# Shaping a helical minibinder against a rosid Kin17 protein

Target, a DNA/RNA-binding protein Kin17 WH-like domain-containing protein from rosids: MGKNDFLTPKEIANRIKAKGLQKLRSYCQICQKQCRDLNEFKCHCMSESHQRQMQIFGGNPIHRIVVGYSEKFEQNFVDLMKRSHRFSRVAATVVYNEFINDRHHVHMNSTQWATLTEFVEHLGRTGKCEVDQTENGCFITYIDRDSEGYIPQNA

Starting binder, 83 residues: SDLDGMTEEEIEEKVAELAEEVADLKRAVLKALINGEKPKEELEKKVNEAMEMVIKIMERLPAHKVRDIRYTLMFLGMLLAYQ

Modelled complex:
């Protein structure tokens, strides 16, 4: 079926095309670019802009890149909590599904967290949300620091 | 294929197992790369095998059922190619 060199974007695209899945949405994690189908993804991966980003990627420590994606993902997720769920207890999966509905959302796949549960536990450890693990799922409540004497710079 | 004779429910259980395997692979690859170490050759083999399983699953289930797994594996493949 596949070969040991199956990991290249071109070879992955060829395998997917052979299975008749040409309309499969794809995402370039390095360029953070959404591709609508396999042909667009293949063209993107051969482009000069992608090749330049791969060279920049290879010239930076991996941890700096992943930390950067992780910080952006966390900030945007917490901002969604503050905007839309500031005063309520809500299932973490509900917030996540709202988050990924924005076509420009930062994908969790590029971050340091392997699962939503890991990320939510991080939010609890860092004081961004209260976390409540229940039989019916993981629930989170935004922690509003405005009432604790914290003064955000834009307040 | 490895999925012949399985029900959709059994295949969905396989997706859940695969998701956990891929989460473990992500943790292992990132740990090695963040520490400046070369990931073990076994990890690359497992990423390849997981991607082949994803493709087989997409023959039986809608592609969105494995989208997060597929995106994670593609990310890991790029990381492994550049070390």
């Amino acid at each position: 079926m596949g070969k040991n060199d199956f990991l290249t974007p071109k070879e992955i695209a060829n395998r997917i095309k052979a299975k008749g899945l040409q309309k499969l949405r794809s995402y370039c994690q390095i360029c953070q670019k959404q591709c609508r189908d396999l042909n667009e993804f293949k063209c993107h991966c051969m482009s000069e802009s992608h090749q330049r980003q791969m060279q920049i990627f290879g010239g930076n420590p991996i941890h700096r890149i992943v930390v950067g994606y992780s910080e952006k993902f966390e900030q945007n997720f917490v901002d969604l909590m503050k905007r839309s769920h500031r005063f309520s207890r809500v299932a973490a999966t509900v917030v996540y599904n709202e988050f990924i509905n924005d076509r420009h959302h930062v994908h969790m796949n590029s971050t340091q967290w392997a699962t939503l549960t890991e990320f939510v536990e991080h939010l609890g450890r860092t004081g961004k949300c209260e976390v409540d693990q229940t039989e019916n799922g993981c629930f989170i409540t935004y922690i509003d620091r405005d009432s604790e004497g914290y003064i955000p710079q834009n307040a | 294929s490895d999925l012949d004779g399985m029900t959709e429910e059994e295949i969905e259980e396989k997706v859940a197992e695969l998701a956990e395997e891929v989460a473990d692979l992500k943790r292992a690859v990132l740990k090695a790369l963040i520490n400046g170490e070369k990931p073990k050759e076994e990890l690359e083999k497992k990423v390849n095998e997981a991607m082949e399983m994803v493709i087989k699953i997409m023959e039986r289930l809608p592609a969105h059922k494995v989208r997060d797994i597929r995106y994670t594996l593609m990310f890991l493949g790029m990381l492994l190619a550049y070390q």

The binder presents three helices to the target. Helix 1 meets the target's M108–E118 stretch and the region around I62. Helix 2 follows the N-terminal segment, from target F6 to L24. Helix 3 runs past target L24–I30 and N109 toward F41 and M54.

All structures and binding outcomes here are computed predictions, not experimental measurements. Mutations are always in the binder, and each round is compared with the parent sequence, the best design up to that point.

## Round 1: A63P

A63, in helix 3, only grazes target L24. Predicted binding improves after A63P, and the variant becomes the parent sequence.

The proline packs against L24. Elsewhere, binder L30 and M51 reach target Q112 and I12, while binder N48 trades packing on target L7 for a hydrogen bond to R15. Proline suits the beginning of a helix, so it may steady the backbone while offering L24 more nonpolar surface.

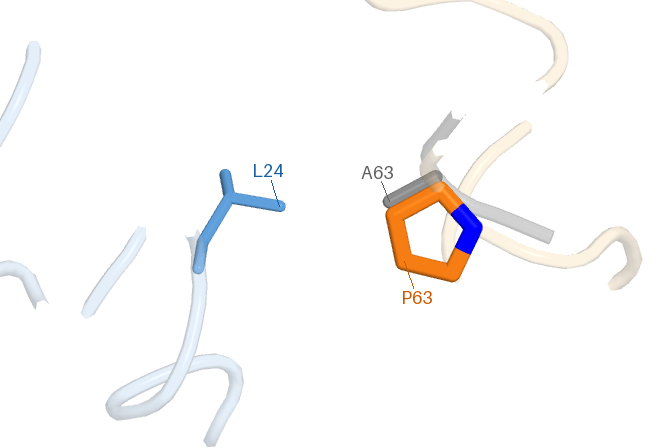
A63P beside target L24, with the old side chain gray, the new one orange and target residues blue. The close-ups each come from a single predicted structure, whose polar contacts are dashed; the text goes by what most predictions agree on, which may be fewer bonds.

## Round 2: K26S/R27K/G77W/Y82L

In helix 1, K26 hydrogen-bonds to the target backbone at M108, N109, T111 and W113, and R27 forms a salt bridge with target E118; both rest on A114. In helix 3, G77 brushes target L7 and Y82 packs against M54. With these mutations, binding should weaken sharply, so the parent sequence stays.

The model cannot place the variant reliably. Serine is probably too short for the lysine's hydrogen bonds, and tryptophan may crowd the glycine site, but their effects cannot be separated.

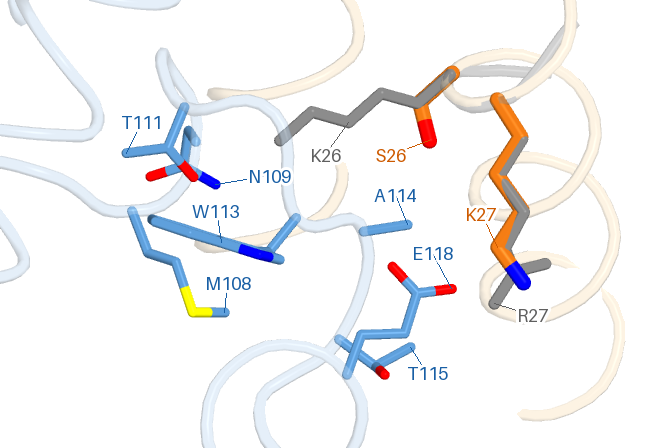
K26S and R27K, overlaid on the earlier pose, near target M108, N109, W113 and E118.

## Round 3: M78Q

M78, in helix 3, lies against target P9 and I30. The affinity prediction for M78Q is a decline, and it is set aside.

Glutamine keeps I30 and reaches target F41, but leaves P9. Binder Y82 gains contacts, while helix 2 loses some with target R15 and L21. An amide may fit this largely nonpolar patch less well, at least with the present neighbors.

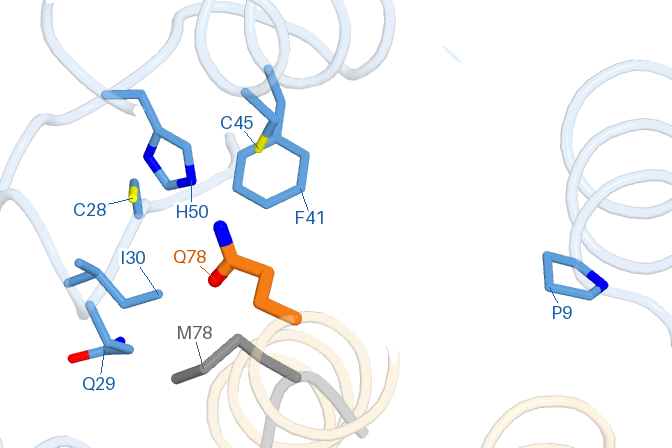
M78Q among target P9, C28, I30 and F41.

## Round 4: E20A

E20, in helix 1, has no persistent partner on the target. For this binder, E20A is predicted to be neutral and is not kept.

Alanine makes no lasting contact either, as suits a position outside the interface. A new hydrogen bond from binder E44 to target N4 brings no evident benefit.

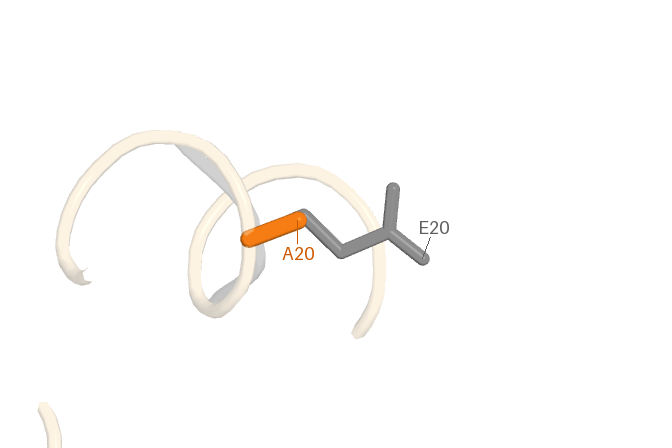
E20A, with no target residue near enough to show.

## Round 5: M78V

The parent sequence still has M78 against target P9 and I30. Per the model, M78V probably lowers affinity greatly, and methionine stays.

Valine touches target P9 and M54 but loses I30, and binder N48 loses its hydrogen bond to target R15. Being nonpolar is apparently not enough: a short, β-branched side chain has less reach and is less at home in a helix.

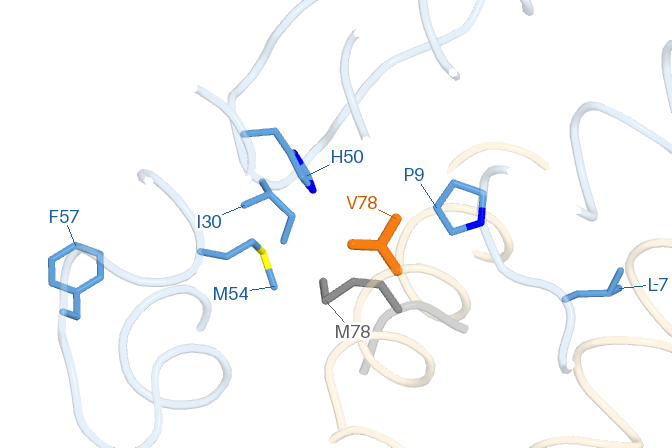
M78V near target P9, I30 and M54.

## Round 6: V47F/V54I/G77A/M78Q

In helix 2, V47 packs against target L7, and V54 has no regular target partner. G77 skims L7, and M78 contacts target P9 and I30. Predicted binding improves with this combination, which becomes the parent sequence.

F47 packs against target F6 and I12, A77 meets P9, and I54 stays off the interface. Q78 now holds both P9 and I30. Binder E44 and N48 engage target D5, though a few contacts go elsewhere. Fuller packing around the target's N-terminal segment may accommodate or outweigh a glutamine that was unfavorable alone; no single mutation can be credited.

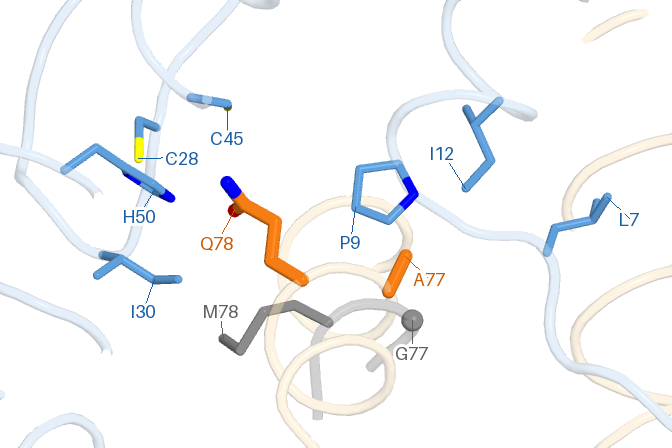
M78Q and G77A near target L7, P9, I12 and I30.

## Round 7: R67E

R67, in helix 3, makes no consistent contact now, though it sat near target R25 in the starting design. With R67E, binding should strengthen, and the mutation is carried forward.

E67 forms a salt bridge with R25. Replacing a like charge with a complementary one is the likely explanation.

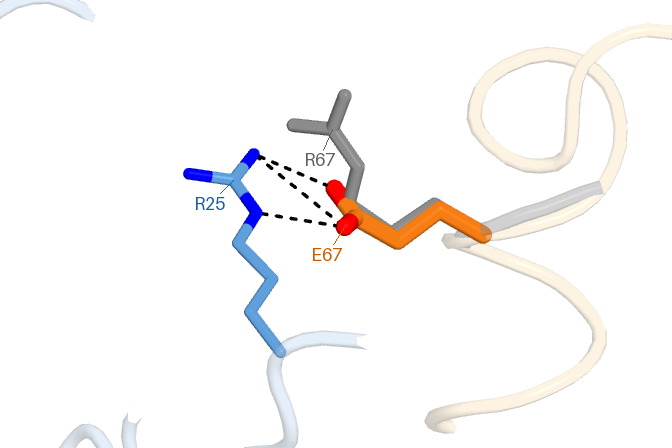
R67E beside target R25.

## Round 8: L79N

L79, in helix 3, packs against target I30 and I62. Predicted affinity falls steeply with L79N, so leucine stays.

No dependable binding arrangement emerges. A polar amide between isoleucines would sacrifice hydrophobic packing and find few hydrogen-bond partners.

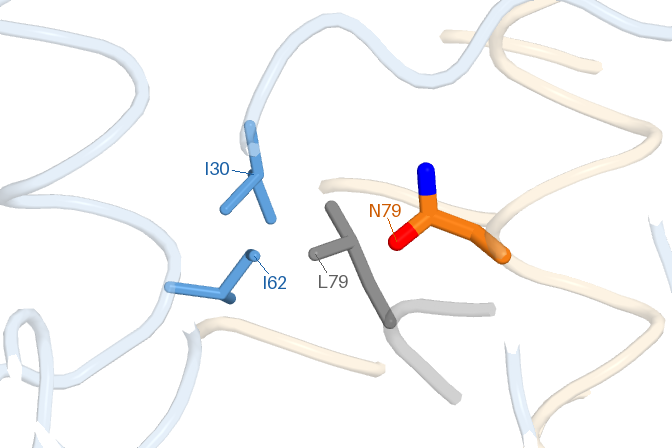
L79N with target I30 and I62.

## Round 9: K26N

K26 rests on target A114 and bonds to the backbone of M108, N109, T111 and W113. For this binder, K26N is expected to hinder binding severely and is dropped.

The binder's placement becomes uncertain, this time from a change at position 26 alone. Lysine's long chain can deliver a positive charge into a cluster of backbone carbonyls; asparagine, short and neutral, probably cannot substitute.

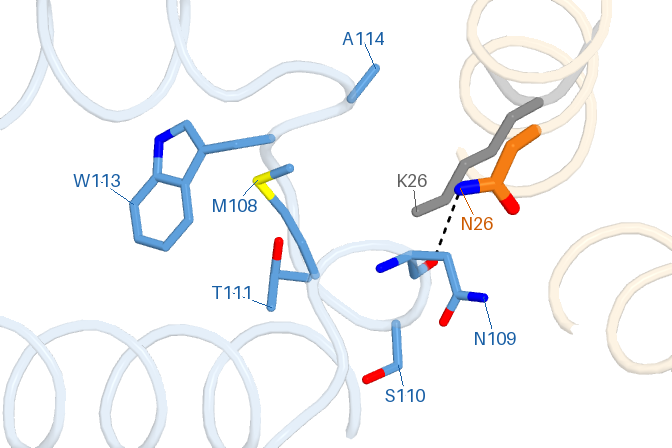
K26N beside the target's M108–A114 segment.

## Round 10: P39S

P39, in the loop between helices 1 and 2, makes glancing contact with target F6. Per the model, P39S probably lowers affinity greatly, and proline is retained.

Serine has no stable target contact. Binder L30 and I34 leave target V66, and I34 loses its backbone hydrogen bond to target N60, although other contacts appear. The local contact hardly explains so large a loss; proline may hold the loop in a shape that positions helix 1.

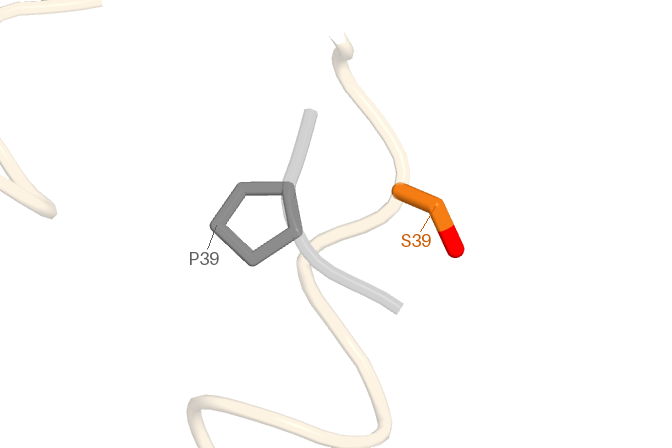
P39S, with the old binder overlaid on the new pose and no target residue near enough to show.

## Round 11: P63L/M74V/A77F/Q78I

All these positions lie in helix 3. P63 contacts target L24, M74 packs against P9, I12 and F41, A77 meets P9, and Q78 touches P9 and I30. Predicted binding deteriorates badly after these mutations, and none is kept.

The binder shifts on the target. L63 and F77 find no steady partners, V74 only brushes target Y27, and I78 lies against C28 and F41. Helix 1 also loses contacts with target N60 and V66. The side chains remain or become nonpolar, so the trouble is probably their combined shape.

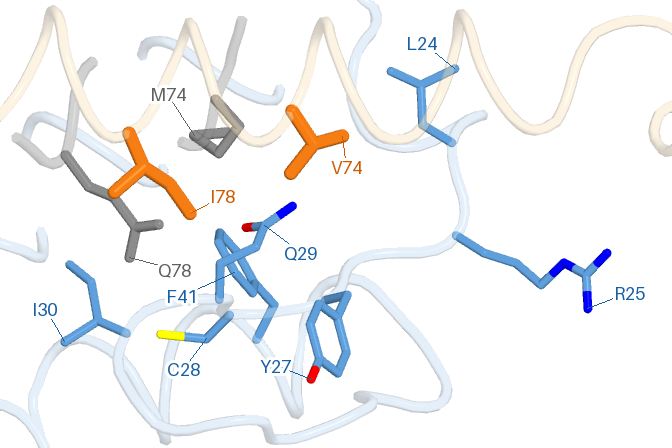
Q78I and M74V near target Y27, C28, I30 and F41.

## Round 12: E59D

E59, in helix 2, forms a salt bridge with target K19. With E59D, predicted binding is essentially unchanged, and the parent sequence stands.

Aspartate preserves the bridge and also packs against K19. The flexible lysine can presumably accommodate either acid.

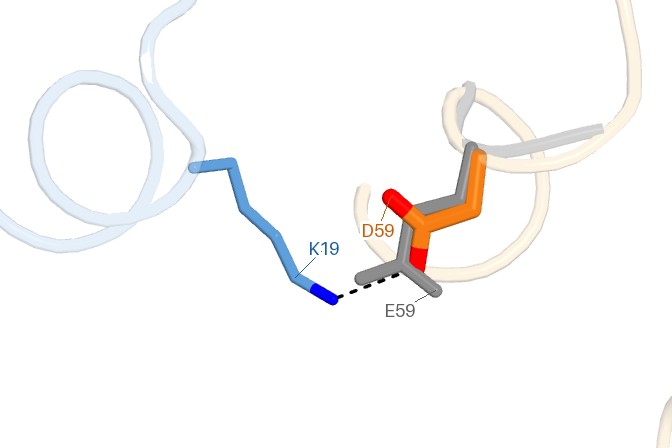
E59D beside target K19.

## Round 13: A23H

A23, in helix 1, sits just within reach of target A114 and T115. The affinity prediction for A23H is a large decline, so alanine stays.

Histidine packs against both residues, and minor contacts appear elsewhere, but binder L79 loses target I30. The ring may wedge helix 1 against the target and disturb packing farther away, though the contacts do not establish this.

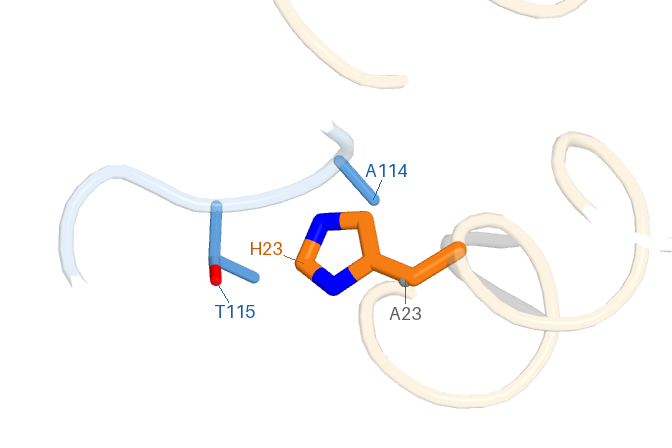
A23H against target A114 and T115.

## Round 14: K26W/N48R/P63F/L79V

K26 bonds to the target backbone around M108–W113, and N48, in helix 2, to the backbone of target D5 and L7. P63 packs against target L24, and L79 against I30 and I62. For this binder, the set is predicted to hinder binding severely and is discarded.

The model settles on no trustworthy complex. Losing K26 could be sufficient, given round 9, but the other mutations may contribute.

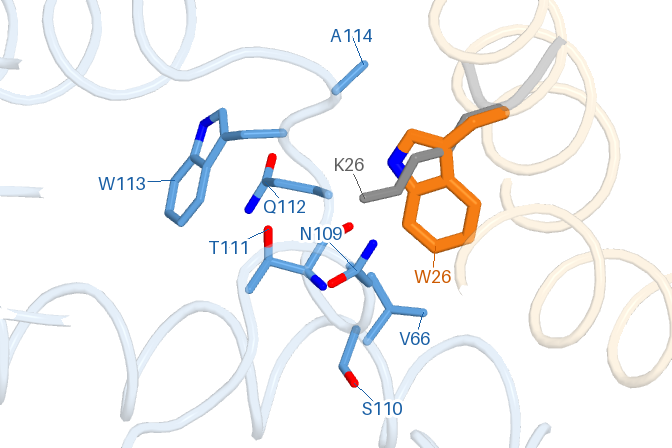
K26W, overlaid on the earlier pose, near target V66 and N109–A114.

## Round 15: T72I/M74K/F75M/Y82F

Along helix 3, T72 hydrogen-bonds to target N109 and M74 packs against P9, I12 and F41. F75 contacts target Q29, I30, N109 and S110, while Y82 rests on M54 and P61. Per the model, these mutations probably lower affinity drastically, and the parent sequence stays.

The variant cannot be positioned with confidence. Placing lysine in a hydrophobic patch is a plausible cause, as is removing the threonine hydroxyl, but neither is tested alone.

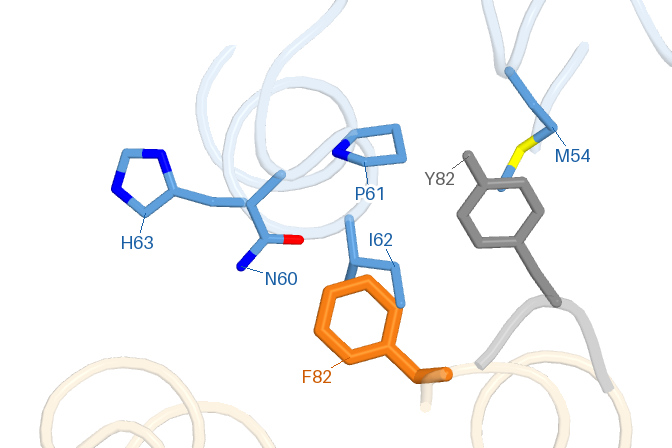
Y82F, overlaid on the earlier pose, near target M54, P61 and I62.

## Round 16: E44Q

E44, in helix 2, packs against target D5 and F6, bringing like charges together at D5. Predicted binding remains comparable after E44Q, which is not adopted.

Glutamine keeps F6 and hydrogen-bonds to the backbone of target N4. Removing the repulsion gains nothing evident, perhaps because water screens charges at this edge.

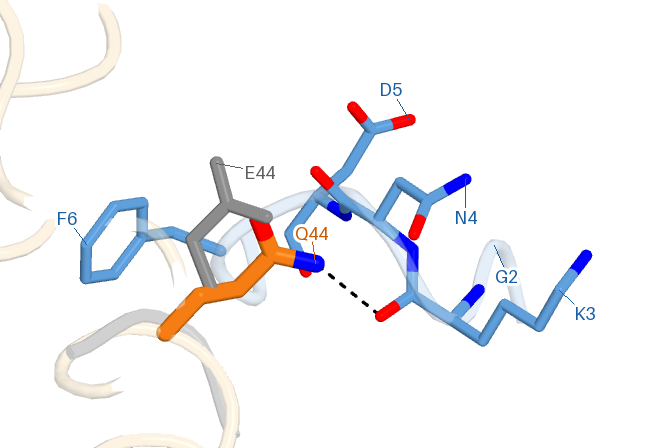
E44Q near target N4, D5 and F6.

## Round 17: N48L

N48 packs against target L7 and hydrogen-bonds to the backbone of D5 and L7. With N48L, binding should weaken sharply, so asparagine stays.

Leucine packs against target L7 and P9 but cannot make those hydrogen bonds. Helix 2 gains some contacts, while binder L30 and I34 lose target V66. The amide probably secures the target's N-terminal loop in a way that nonpolar packing cannot.

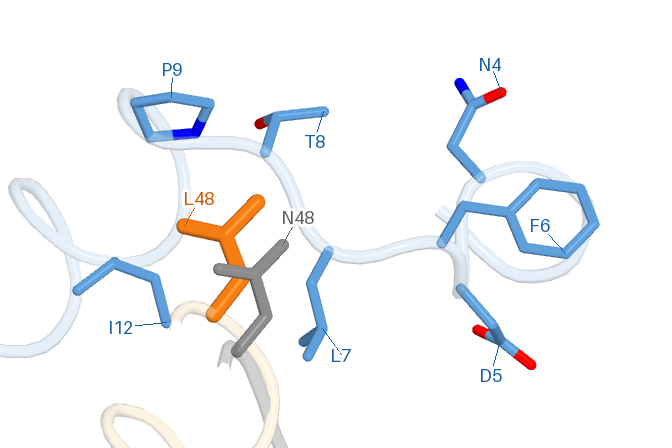
N48L beside target D5, L7 and P9.

## The resulting design

The best design comes from round 7 and carries V47F/V54I/A63P/R67E/G77A/M78Q. Its interface is modelled with confidence, and its predicted binding is far better than the starting binder's.

Final sequence: SDLDGMTEEEIEEKVAELAEEVADLKRAVLKALINGEKPKEELEKKFNEAMEMIIKIMERLPPHKVEDIRYTLMFLAQLLAYQ

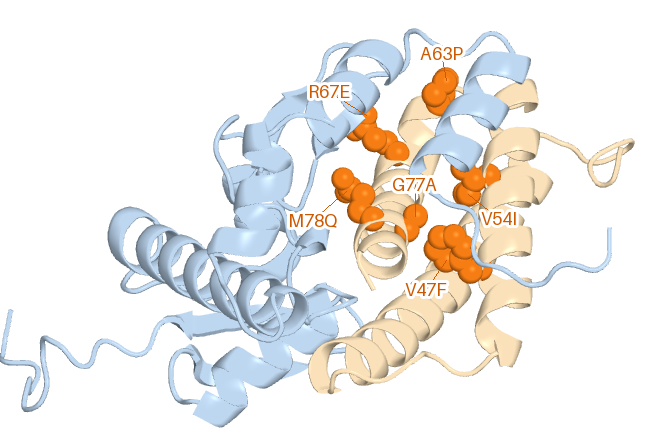
The final complex, with the target pale blue, the binder pale orange and side chains that differ from the start as orange spheres.

## What this target wants

The predictions favor polar side chains matched to the target's backbone: lysine at binder position 26 for the M108–W113 segment, and asparagine at 48 for D5 and L7. They favor an acid at 67 facing target R25, and accept either acid at 59 facing K19.

They also favor well-fitted nonpolar packing, with leucine at 79 against target I30 and I62, and proline at 63 against L24. Binder F47, M74, F75 and A77 extend that surface, though their individual contributions are untested. Position 78 seems to prefer a long side chain without β-branching that reaches both target P9 and I30, with glutamine faring well only alongside other mutations.

The predictions argue against histidine's bulk at 23, serine in place of the loop proline at 39, and polarity at 79. Alanine at 20 and glutamine at 44 make little difference. Extra contacts alone are a poor guide, since several variants gain them while predicted binding worsens.